A binder for this site has to solve two chemical problems at once. The surface offers nonpolar and aromatic side chains that gain from being covered, but among them lie acids, amides and the backbone of a strand, polar groups that are costly to take out of water unless they find new partners. The target is a glutamate decarboxylase from Bacillota, possibly just one domain of it, and the binder is a helical minibinder of 93 residues. Every structure and outcome here is computed, and nothing said about binding has been measured.

Target sequence: MWTVIYVSQSIETAKKLIDVLLTNKVISKLRRTNNCNGNESSCYEVLVPSTELETAQDLIFENELF

Starting binder: HNKTLDEVKEDFLTVMRKTTALINILKKYDSPILKSRAQAVSGMKGYPEKKFKEISDNPSLSDAEKVRRQQRLVRHAELYLEKNIREVSNILQ

Here is the predicted structure of the unmutated complex.
């Protein structure tokens, strides 16, 4: 089951999280939404399997992905 | 650092209350992206709650070290909350 762990308006931050997850052997998905903030902005969702949730949360905090 | 354990705990509870308020606001909107954000923020509220308690309960840590580690959690939780408030404000304009 895929769980949304992070939502960002920054593609750079979302990609950084995905790279950190990959380095730590956590599979992830990126999902883009174009209706964020009225068409000209995108929101990026990062999803992981529910079994990886705590590992992903550790990595977000350790890497200060805020 | 001149905060006590009680002061750090109060700071933490304050940011957790604000985070819960944001989650509740997000759940009321009929918007898939705001519902997704509510899910993500809910997970990132539970994580620092667990870590805060683990630090409090660790008999190997001095009070000064507990404060240092818990202040870091509070600072990170505040930054995460601020990021989400800013991005949600952009959406709800």
């Amino acid at each position: 089951m895929w769980t949304v762990i992070y939502v960002s308006q920054s593609i750079e931050t979302a990609k950084k999280l995905i790279d950190v997850l990959l380095t730590n052997k956590v599979i992830s998905k990126l999902r883009r939404t174009n209706n964020c903030n009225g068409n000209e902005s995108s929101c990026y969702e990062v999803l992981v399997p529910s079994t990886e949730l705590e590992t992903a949360q550790d990595l977000i905090f350790e890497n200060e992905l805020f | 650092h001149n905060k006590t354990l009680d002061e750090v705990k109060e700071d933490f509870l304050t940011v957790m209350r604000k985070t819960t308020a944001l989650i509740n606001i997000l759940k009321k909107y009929d918007s898939p992206i705001l519902k997704s954000r509510a899910q993500a923020v809910s997970g990132m509220k539970g994580y620092p709650e667990k870590k805060f308690k683990e630090i409090s309960d660790n008999p190997s840590l001095s009070d000064a070290e507990k404060v240092r580690r818990q202040q870091r959690l509070v600072r990170h939780a505040e930054l995460y909350l601020e990021k989400n408030i800013r991005e949600v404000s952009n959406i709800l304009q």

The binder meets the target with its second and third helices. Helix 2 runs across the strand holding target Val4 to Val7 and on to the helix holding Gln57 and Phe61. Helix 3 reaches from target Phe61 and Phe66 to the loop residue Gln9. Each mutant is compared with the parent, the best design so far, and its swaps are carried forward only if it replaces that parent.

## Mutant 1: position 37

R37Y makes the modelled interaction much stronger. Arg37, on helix 2, lies against target Val7. Tyrosine keeps that contact and adds a hydrogen bond to target Gln9, while binder Gln39 and Leu73 come to rest on target Thr3 and Phe61. A ring is plausibly a better cover for valine than a flexible, charged chain. This mutant becomes the parent.

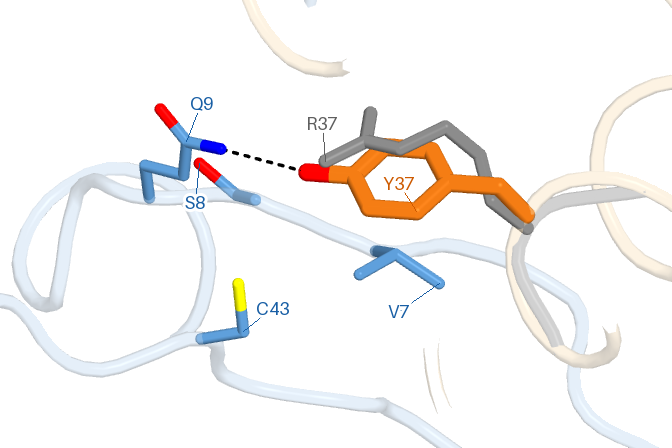
R37Y beside target Val7, Ser8, Gln9 and Cys43, with the old side chain in gray, the new one in orange and the target's residues in blue. The close-ups each come from a single predicted structure, whose polar contacts are dashed; the text counts only contacts that most of the models share.

## Mutant 2: position 37 again

Y37I is predicted to be harmless, though no gain. Isoleucine still covers target Val7 but cannot hydrogen bond to Gln9, and several contacts shift elsewhere. The tie suggests that tyrosine's advantage over arginine lies in uncharged, nonpolar bulk more than in its hydroxyl. The parent keeps Tyr37.

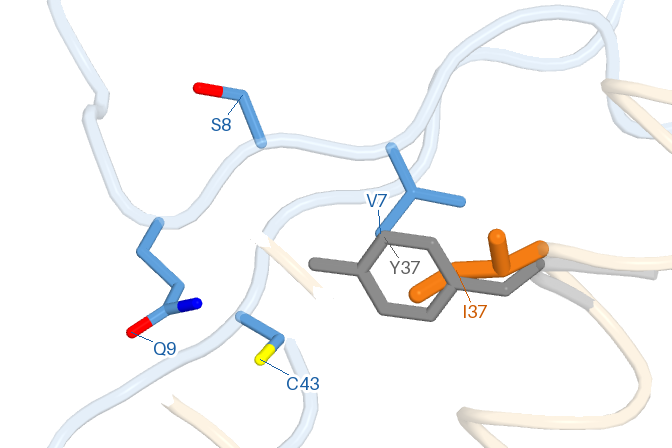
Y37I with target Val7, Ser8, Gln9 and Cys43.

## Mutant 3: position 77

With A77T, the modelled interaction is essentially unchanged. Ala77, on helix 3, only grazes target Phe61, and threonine does the same. A slightly larger, more polar side chain seems to fit here without finding anything useful to do, so alanine stays.

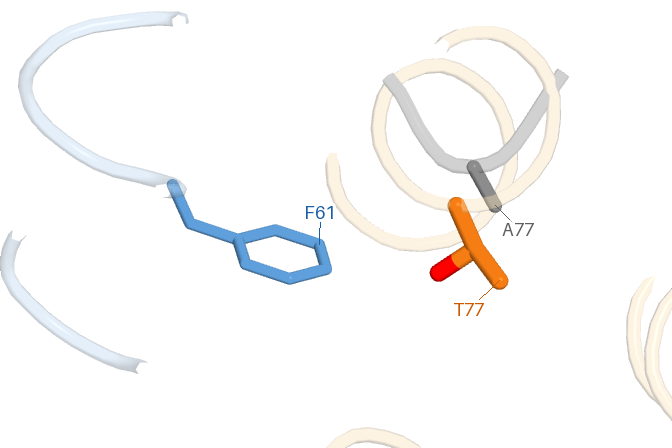
A77T next to target Phe61.

## Mutant 4: position 33

I33H underperforms badly in silico and is dropped. Ile33, on helix 2, rests on target Cys43 and Glu45. Histidine hydrogen bonds to target Thr33 and the backbone of Asn34 and touches Cys36 and Cys43, but it leaves Glu45, and binder Ser36 loses target Val4. The likely lesson is that new hydrogen bonds need not repay the loss of a well-fitted aliphatic side chain.

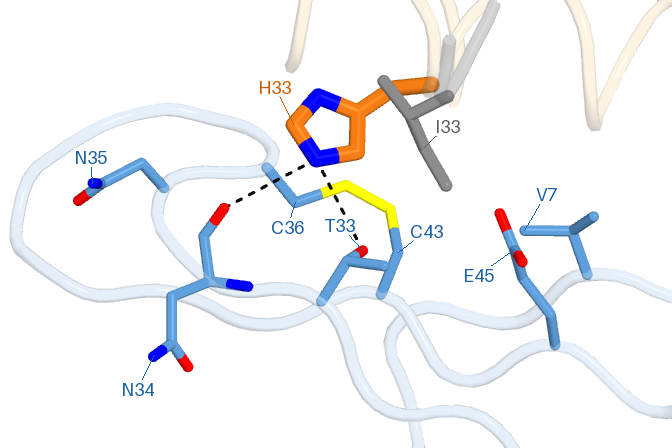
I33H among target Val7, Thr33, Asn34, Asn35, Cys36, Cys43 and Glu45.

## Mutant 5: position 80

The modelled interaction gets stronger with Y80R. Tyr80, on helix 3, sits against target Tyr6 and Phe66. Arginine gives up Tyr6, keeps Phe66, adds Ile60, and hydrogen bonds to Gln57 and the backbone of Ile5. Its long stem and hydrogen-donating tip probably suit a spot where nonpolar side chains surround polar acceptors.

Nearby, binder His76 gains target Ile60 and a bond to the backbone of Leu65. Binder Gly43 and Met44 let go of target Gln57, and Tyr37 loses its bond to Gln9. This mutant is the new parent.

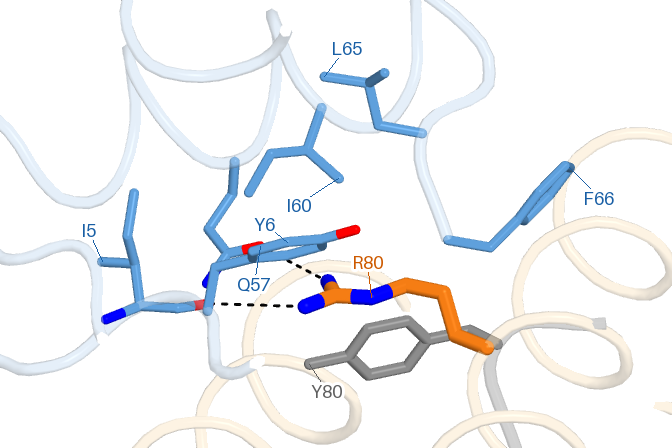
Y80R with target Ile5, Tyr6, Gln57, Ile60, Leu65 and Phe66.

## Mutant 6: positions 39, 79, 80 and 83

Q39E + L79R + R80Y + K83Y is predicted to be harmful. Glu39 keeps the backbone bond to target Val4 but loses Thr3, and Arg79 touches Phe66 as leucine did. Tyr83 retains lysine's bond to the backbone of target Val7 and trades the one to Phe66 for one to Ser8. Tyr80 forfeits arginine's bonds to target Ile5 and Gln57. Undoing the previous gain is a reasonable suspect, but the four swaps cannot be separated, and none is kept.

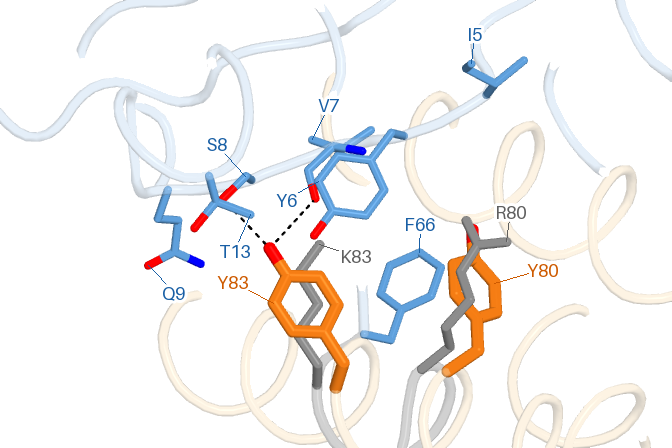
K83Y and R80Y near target Ile5, Tyr6, Val7, Ser8, Gln9, Thr13 and Phe66.

## Mutant 7: positions 6, 14, 38 and 48

D6K + T14I + A38L + P48A outperforms the parent in silico. None of these positions, two on helix 1 and two on helix 2, holds a steady target contact before or after. Binder His76 and Lys83 even lose some contact with target Phe66, so the interface does not explain the result. Replacing a helical proline or adding nonpolar bulk might steady the binder's own fold, but that is conjecture and no single swap can take the credit. All four pass into the new parent.

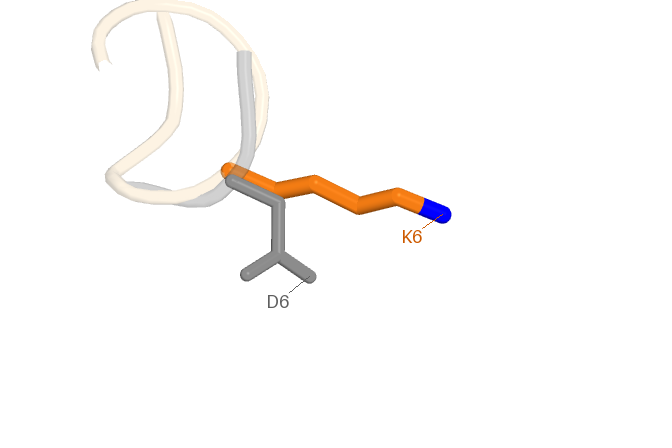
D6K, with no target residue close enough to be drawn.

## Mutant 8: position 39

Q39I leaves the modelled interaction about where it was. Gln39, on helix 2, touches target Thr3 and Val4 and hydrogen bonds to the Val4 backbone. Isoleucine keeps only the packing on Val4. Either the bond is worth little or the nonpolar contact makes up for it. Glutamine remains.

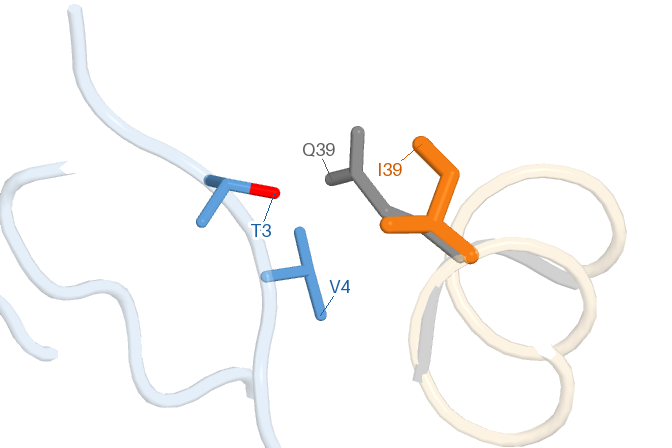
Q39I against target Thr3 and Val4.

## Mutant 9: position 87

E87D neither outperforms nor underperforms in silico. Glu87, on helix 3, lies on target Ser8 and Gln9 and bonds to the Gln9 backbone. The shorter aspartate loses Ser8 and that bond, yet still touches Gln9 and bonds to it through the binder's own backbone. Glutamate's extra reach appears dispensable, and the parent stands.

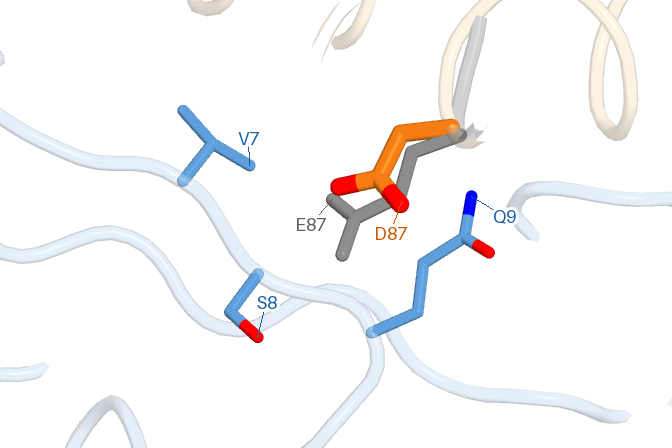
E87D beside target Val7, Ser8 and Gln9.

## Mutant 10: position 87 again

Removing the charge with E87Q is predicted to be harmless. Glutamine reproduces all of glutamate's contacts with target Ser8 and Gln9, although binder Lys83 slips off Ser8. These partners are neutral, which may be why an amide serves as well as an acid. With no gain, Glu87 stays.

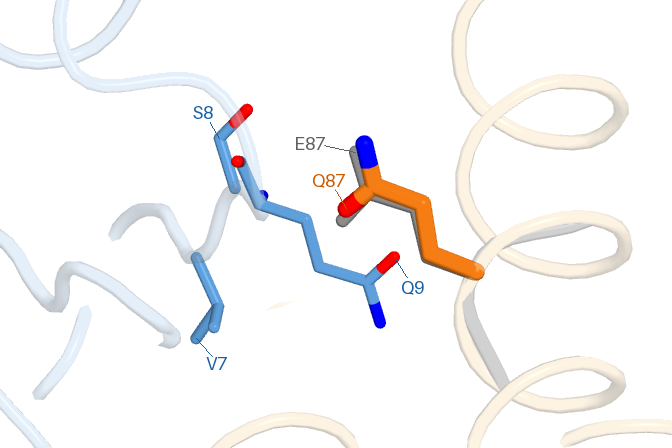
E87Q beside target Val7, Ser8 and Gln9.

## Mutant 11: positions 51, 72, 84 and 90

K51E + R72Q + N84Q + N90F is predicted to be very harmful. No reliable bound arrangement emerges, so only the old contacts can be read. Arg72 lies on target Phe61 and bonds to the backbone of Phe61 and Glu62, while Asn90 bonds to Gln9. Lys51 and Asn84 merely brush target Asp58 and Val7. Shortening Arg72 and putting an acid near Asp58 are both plausible costs, but the cause is unresolved. The mutant is discarded.

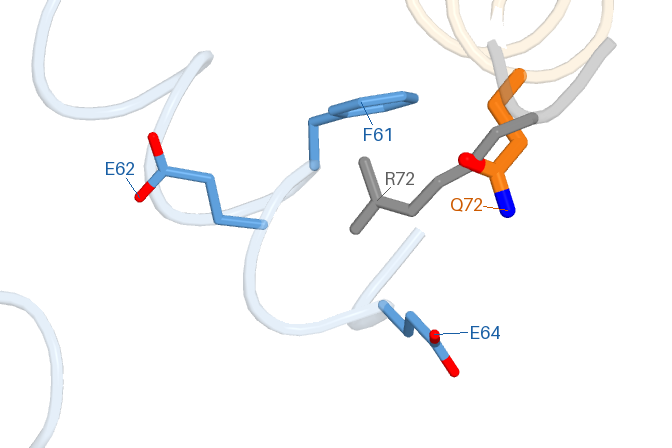
R72Q with target Phe61, Glu62 and Glu64.

## Mutant 12: positions 39, 50, 79 and 87

Under Q39M + K50R + L79Y + E87S, the modelled interaction gets weaker. Arg50 preserves lysine's salt bridge to target Glu54, and Tyr79 stays on Phe66. Met39 covers target Thr3 and Val4 without the backbone bond, and Ser87 hardly reaches Gln9. Binder His76 also loses target Glu64 and its bond to Leu65. Since Ile39 does without that backbone bond at no predicted cost, the losses on helix 3 look more suspicious, though nothing isolates them. The parent is retained.

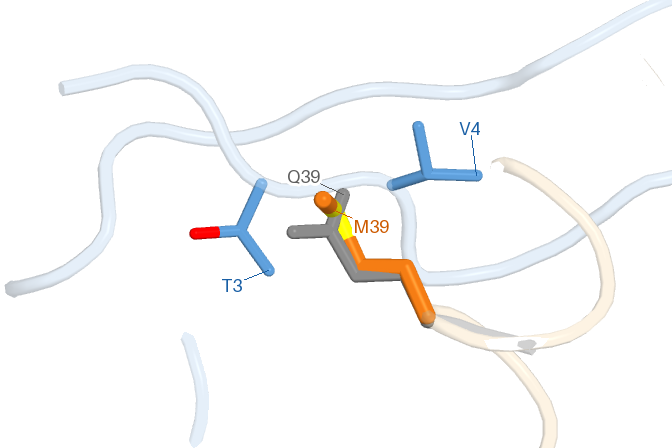
Q39M against target Thr3 and Val4.

## Mutant 13: position 90

N90Q makes no appreciable difference in silico. Asn90, near the end of helix 3, hydrogen bonds to target Gln9, whereas glutamine only skims Gln9 and Asn37. A bond at the rim competes with water, which may explain why it is so little missed. Asparagine stays.

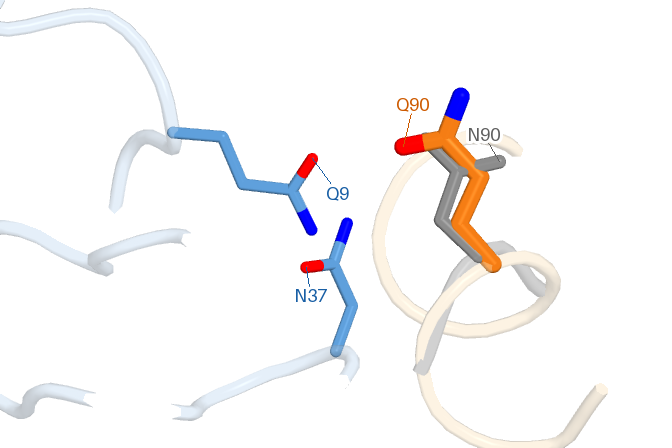
N90Q near target Gln9 and Asn37.

## Mutant 14: position 91

The modelled interaction holds steady with I91V. Ile91 rests on target Asn37, and the smaller valine makes only glancing contact with Gln9, Cys36, Asn37 and Cys43. Binder Tyr37 regains its bond to target Gln9 and touches Cys43, which may offset the loss. The swap is not carried forward.

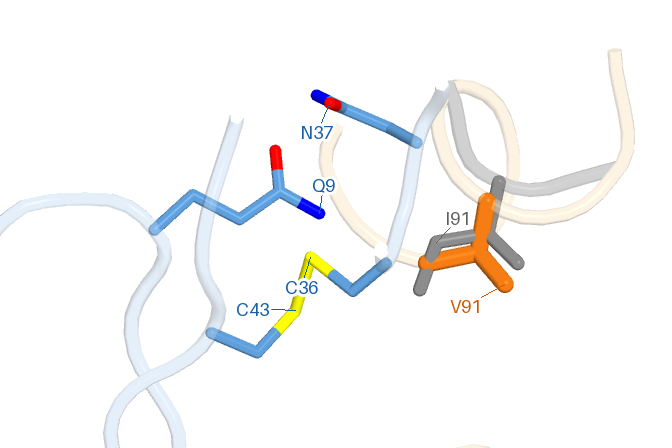
I91V among target Gln9, Cys36, Asn37 and Cys43.

## Mutant 15: positions 36, 37, 40 and 91

S36A + Y37R + A40E + I91V makes the modelled interaction far weaker. Ala36 cannot make serine's hydrogen bond to target Glu45, and Arg37 restores the less favored cover for Val7. Glu40 gains a bond to the Val7 backbone but brings a charge onto target Ile5 and Tyr6, where a methyl group had sufficed. Val91, now on target Cys36, is tolerated alone, so suspicion falls on the helix 2 swaps as a group. None is kept.

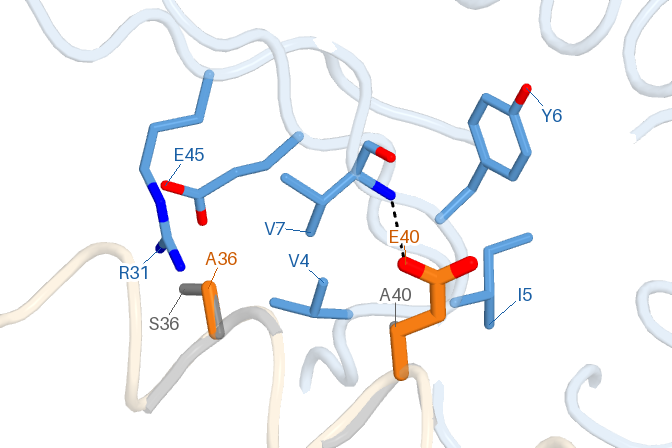
A40E and S36A with target Val4, Ile5, Tyr6, Val7, Arg31 and Glu45.

## Mutant 16: positions 37, 40, 80 and 87

Y37R + A40V + R80Q + E87A underperforms by a wide margin in silico. Arg37 still touches target Val7, and Val40 adds Val4 to alanine's contacts. Gln80 loses the bonds to target Ile5 and Gln57 and scarcely meets Ile60 or Phe66, while Ala87 leaves Ser8 and Gln9. Giving up both Tyr37 and Arg80 could account for much of the drop, so valine at 40 cannot be judged separately. The parent is unchanged.

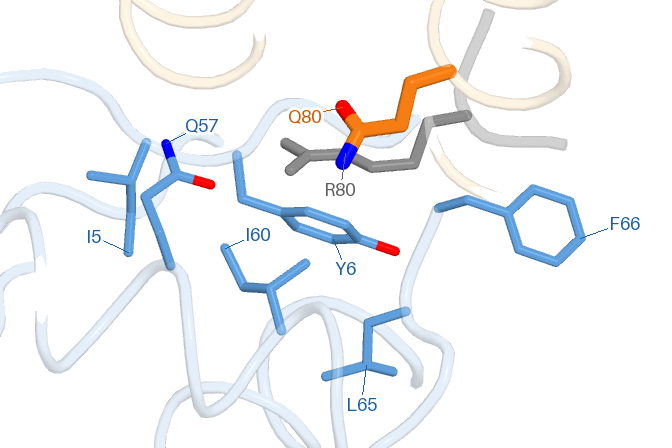
R80Q with target Ile5, Tyr6, Gln57, Ile60, Leu65 and Phe66.

## Mutant 17: positions 47, 83, 87 and 90

Y47R + K83L + E87Q + N90H is predicted to be severely harmful, and the complex can no longer be modelled with confidence. In the parent, Tyr47 lies across target Gln57, Asp58 and Phe61 and bonds to Asp58. Lys83 bonds to the backbone of target Val7, which a leucine side chain cannot do. Single swaps suggest that Gln87 is tolerated and that Asn90's bond is expendable, pointing tentatively to positions 47 and 83. This mutant is set aside.

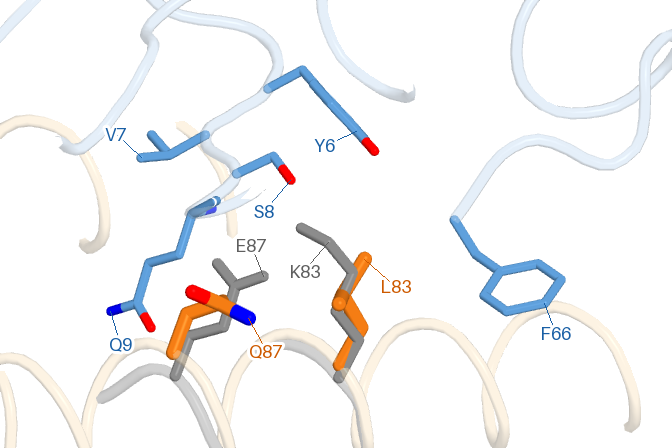
E87Q and K83L, with the mutant laid onto the parent's pose, near target Tyr6, Val7, Ser8, Gln9 and Phe66.

## Mutant 18: positions 76, 80, 83 and 90

H76R + R80W + K83S + N90R underperforms in silico. Arg76 bonds to the backbone of target Phe61 in place of Leu65 and exchanges Ile60 for Phe66. Trp80 lies on target Tyr6 and Phe66, as tyrosine did, without arginine's bonds. Ser83 makes no lasting contact, while Arg90 keeps the bond to target Gln9. Losing the long hydrogen donors at 80 and 83 is a plausible cause, though neither change is tested alone here. The parent stays.

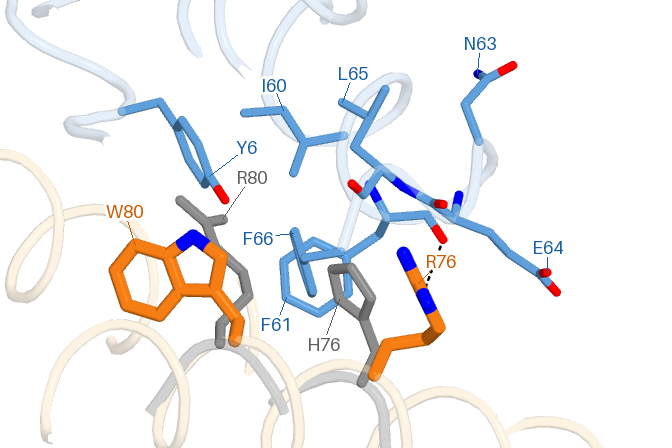
H76R and R80W with target Tyr6, Ile60, Phe61, Asn63, Glu64, Leu65 and Phe66.

## The resulting design

The best design overall is mutant 7, which carries D6K + T14I + R37Y + A38L + P48A + Y80R. It far outperforms the starting binder in silico, and its interface is predicted with confidence.

Final binder: HNKTLKEVKEDFLIVMRKTTALINILKKYDSPILKSYLQAVSGMKGYAEKKFKEISDNPSLSDAEKVRRQQRLVRHAELRLEKNIREVSNILQ

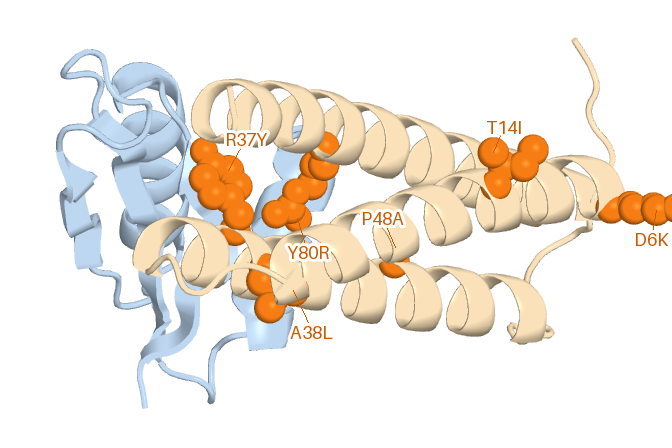
The whole final complex, with the target in pale blue, the binder in pale orange and the side chains that differ from the start as orange spheres.

## What this target wants

The clearest evidence comes from single swaps. The predictions favor uncharged bulk at binder position 37, with tyrosine or isoleucine covering target Val7, and isoleucine over histidine at 33. At 80 they favor arginine, which can lie on target Ile60 and Phe66 while bonding to Gln57 and the Ile5 backbone.

Other preferences rest on combined swaps and are less certain. On helix 2, the predictions favor keeping Ser36 for target Glu45, a small Ala40 against the strand, Tyr47 across Asp58 and Phe61, and a positive charge at 50 facing target Glu54. On helix 3, they favor keeping Arg72, His76 and Lys83, which each combine packing with a bond to the target's backbone, and Leu79 on Phe66. Positions 39, 77, 87, 90 and 91 accept modest changes, and the four swaps away from the interface are favored as a set.

The models argue against histidine at 33, arginine at 37 and a return to tyrosine at 80, and more tentatively against an acid at 40 or a side chain at 83 that cannot reach the strand's backbone. An extra hydrogen bond is no guarantee of better predicted binding, especially when it comes at the expense of close nonpolar packing.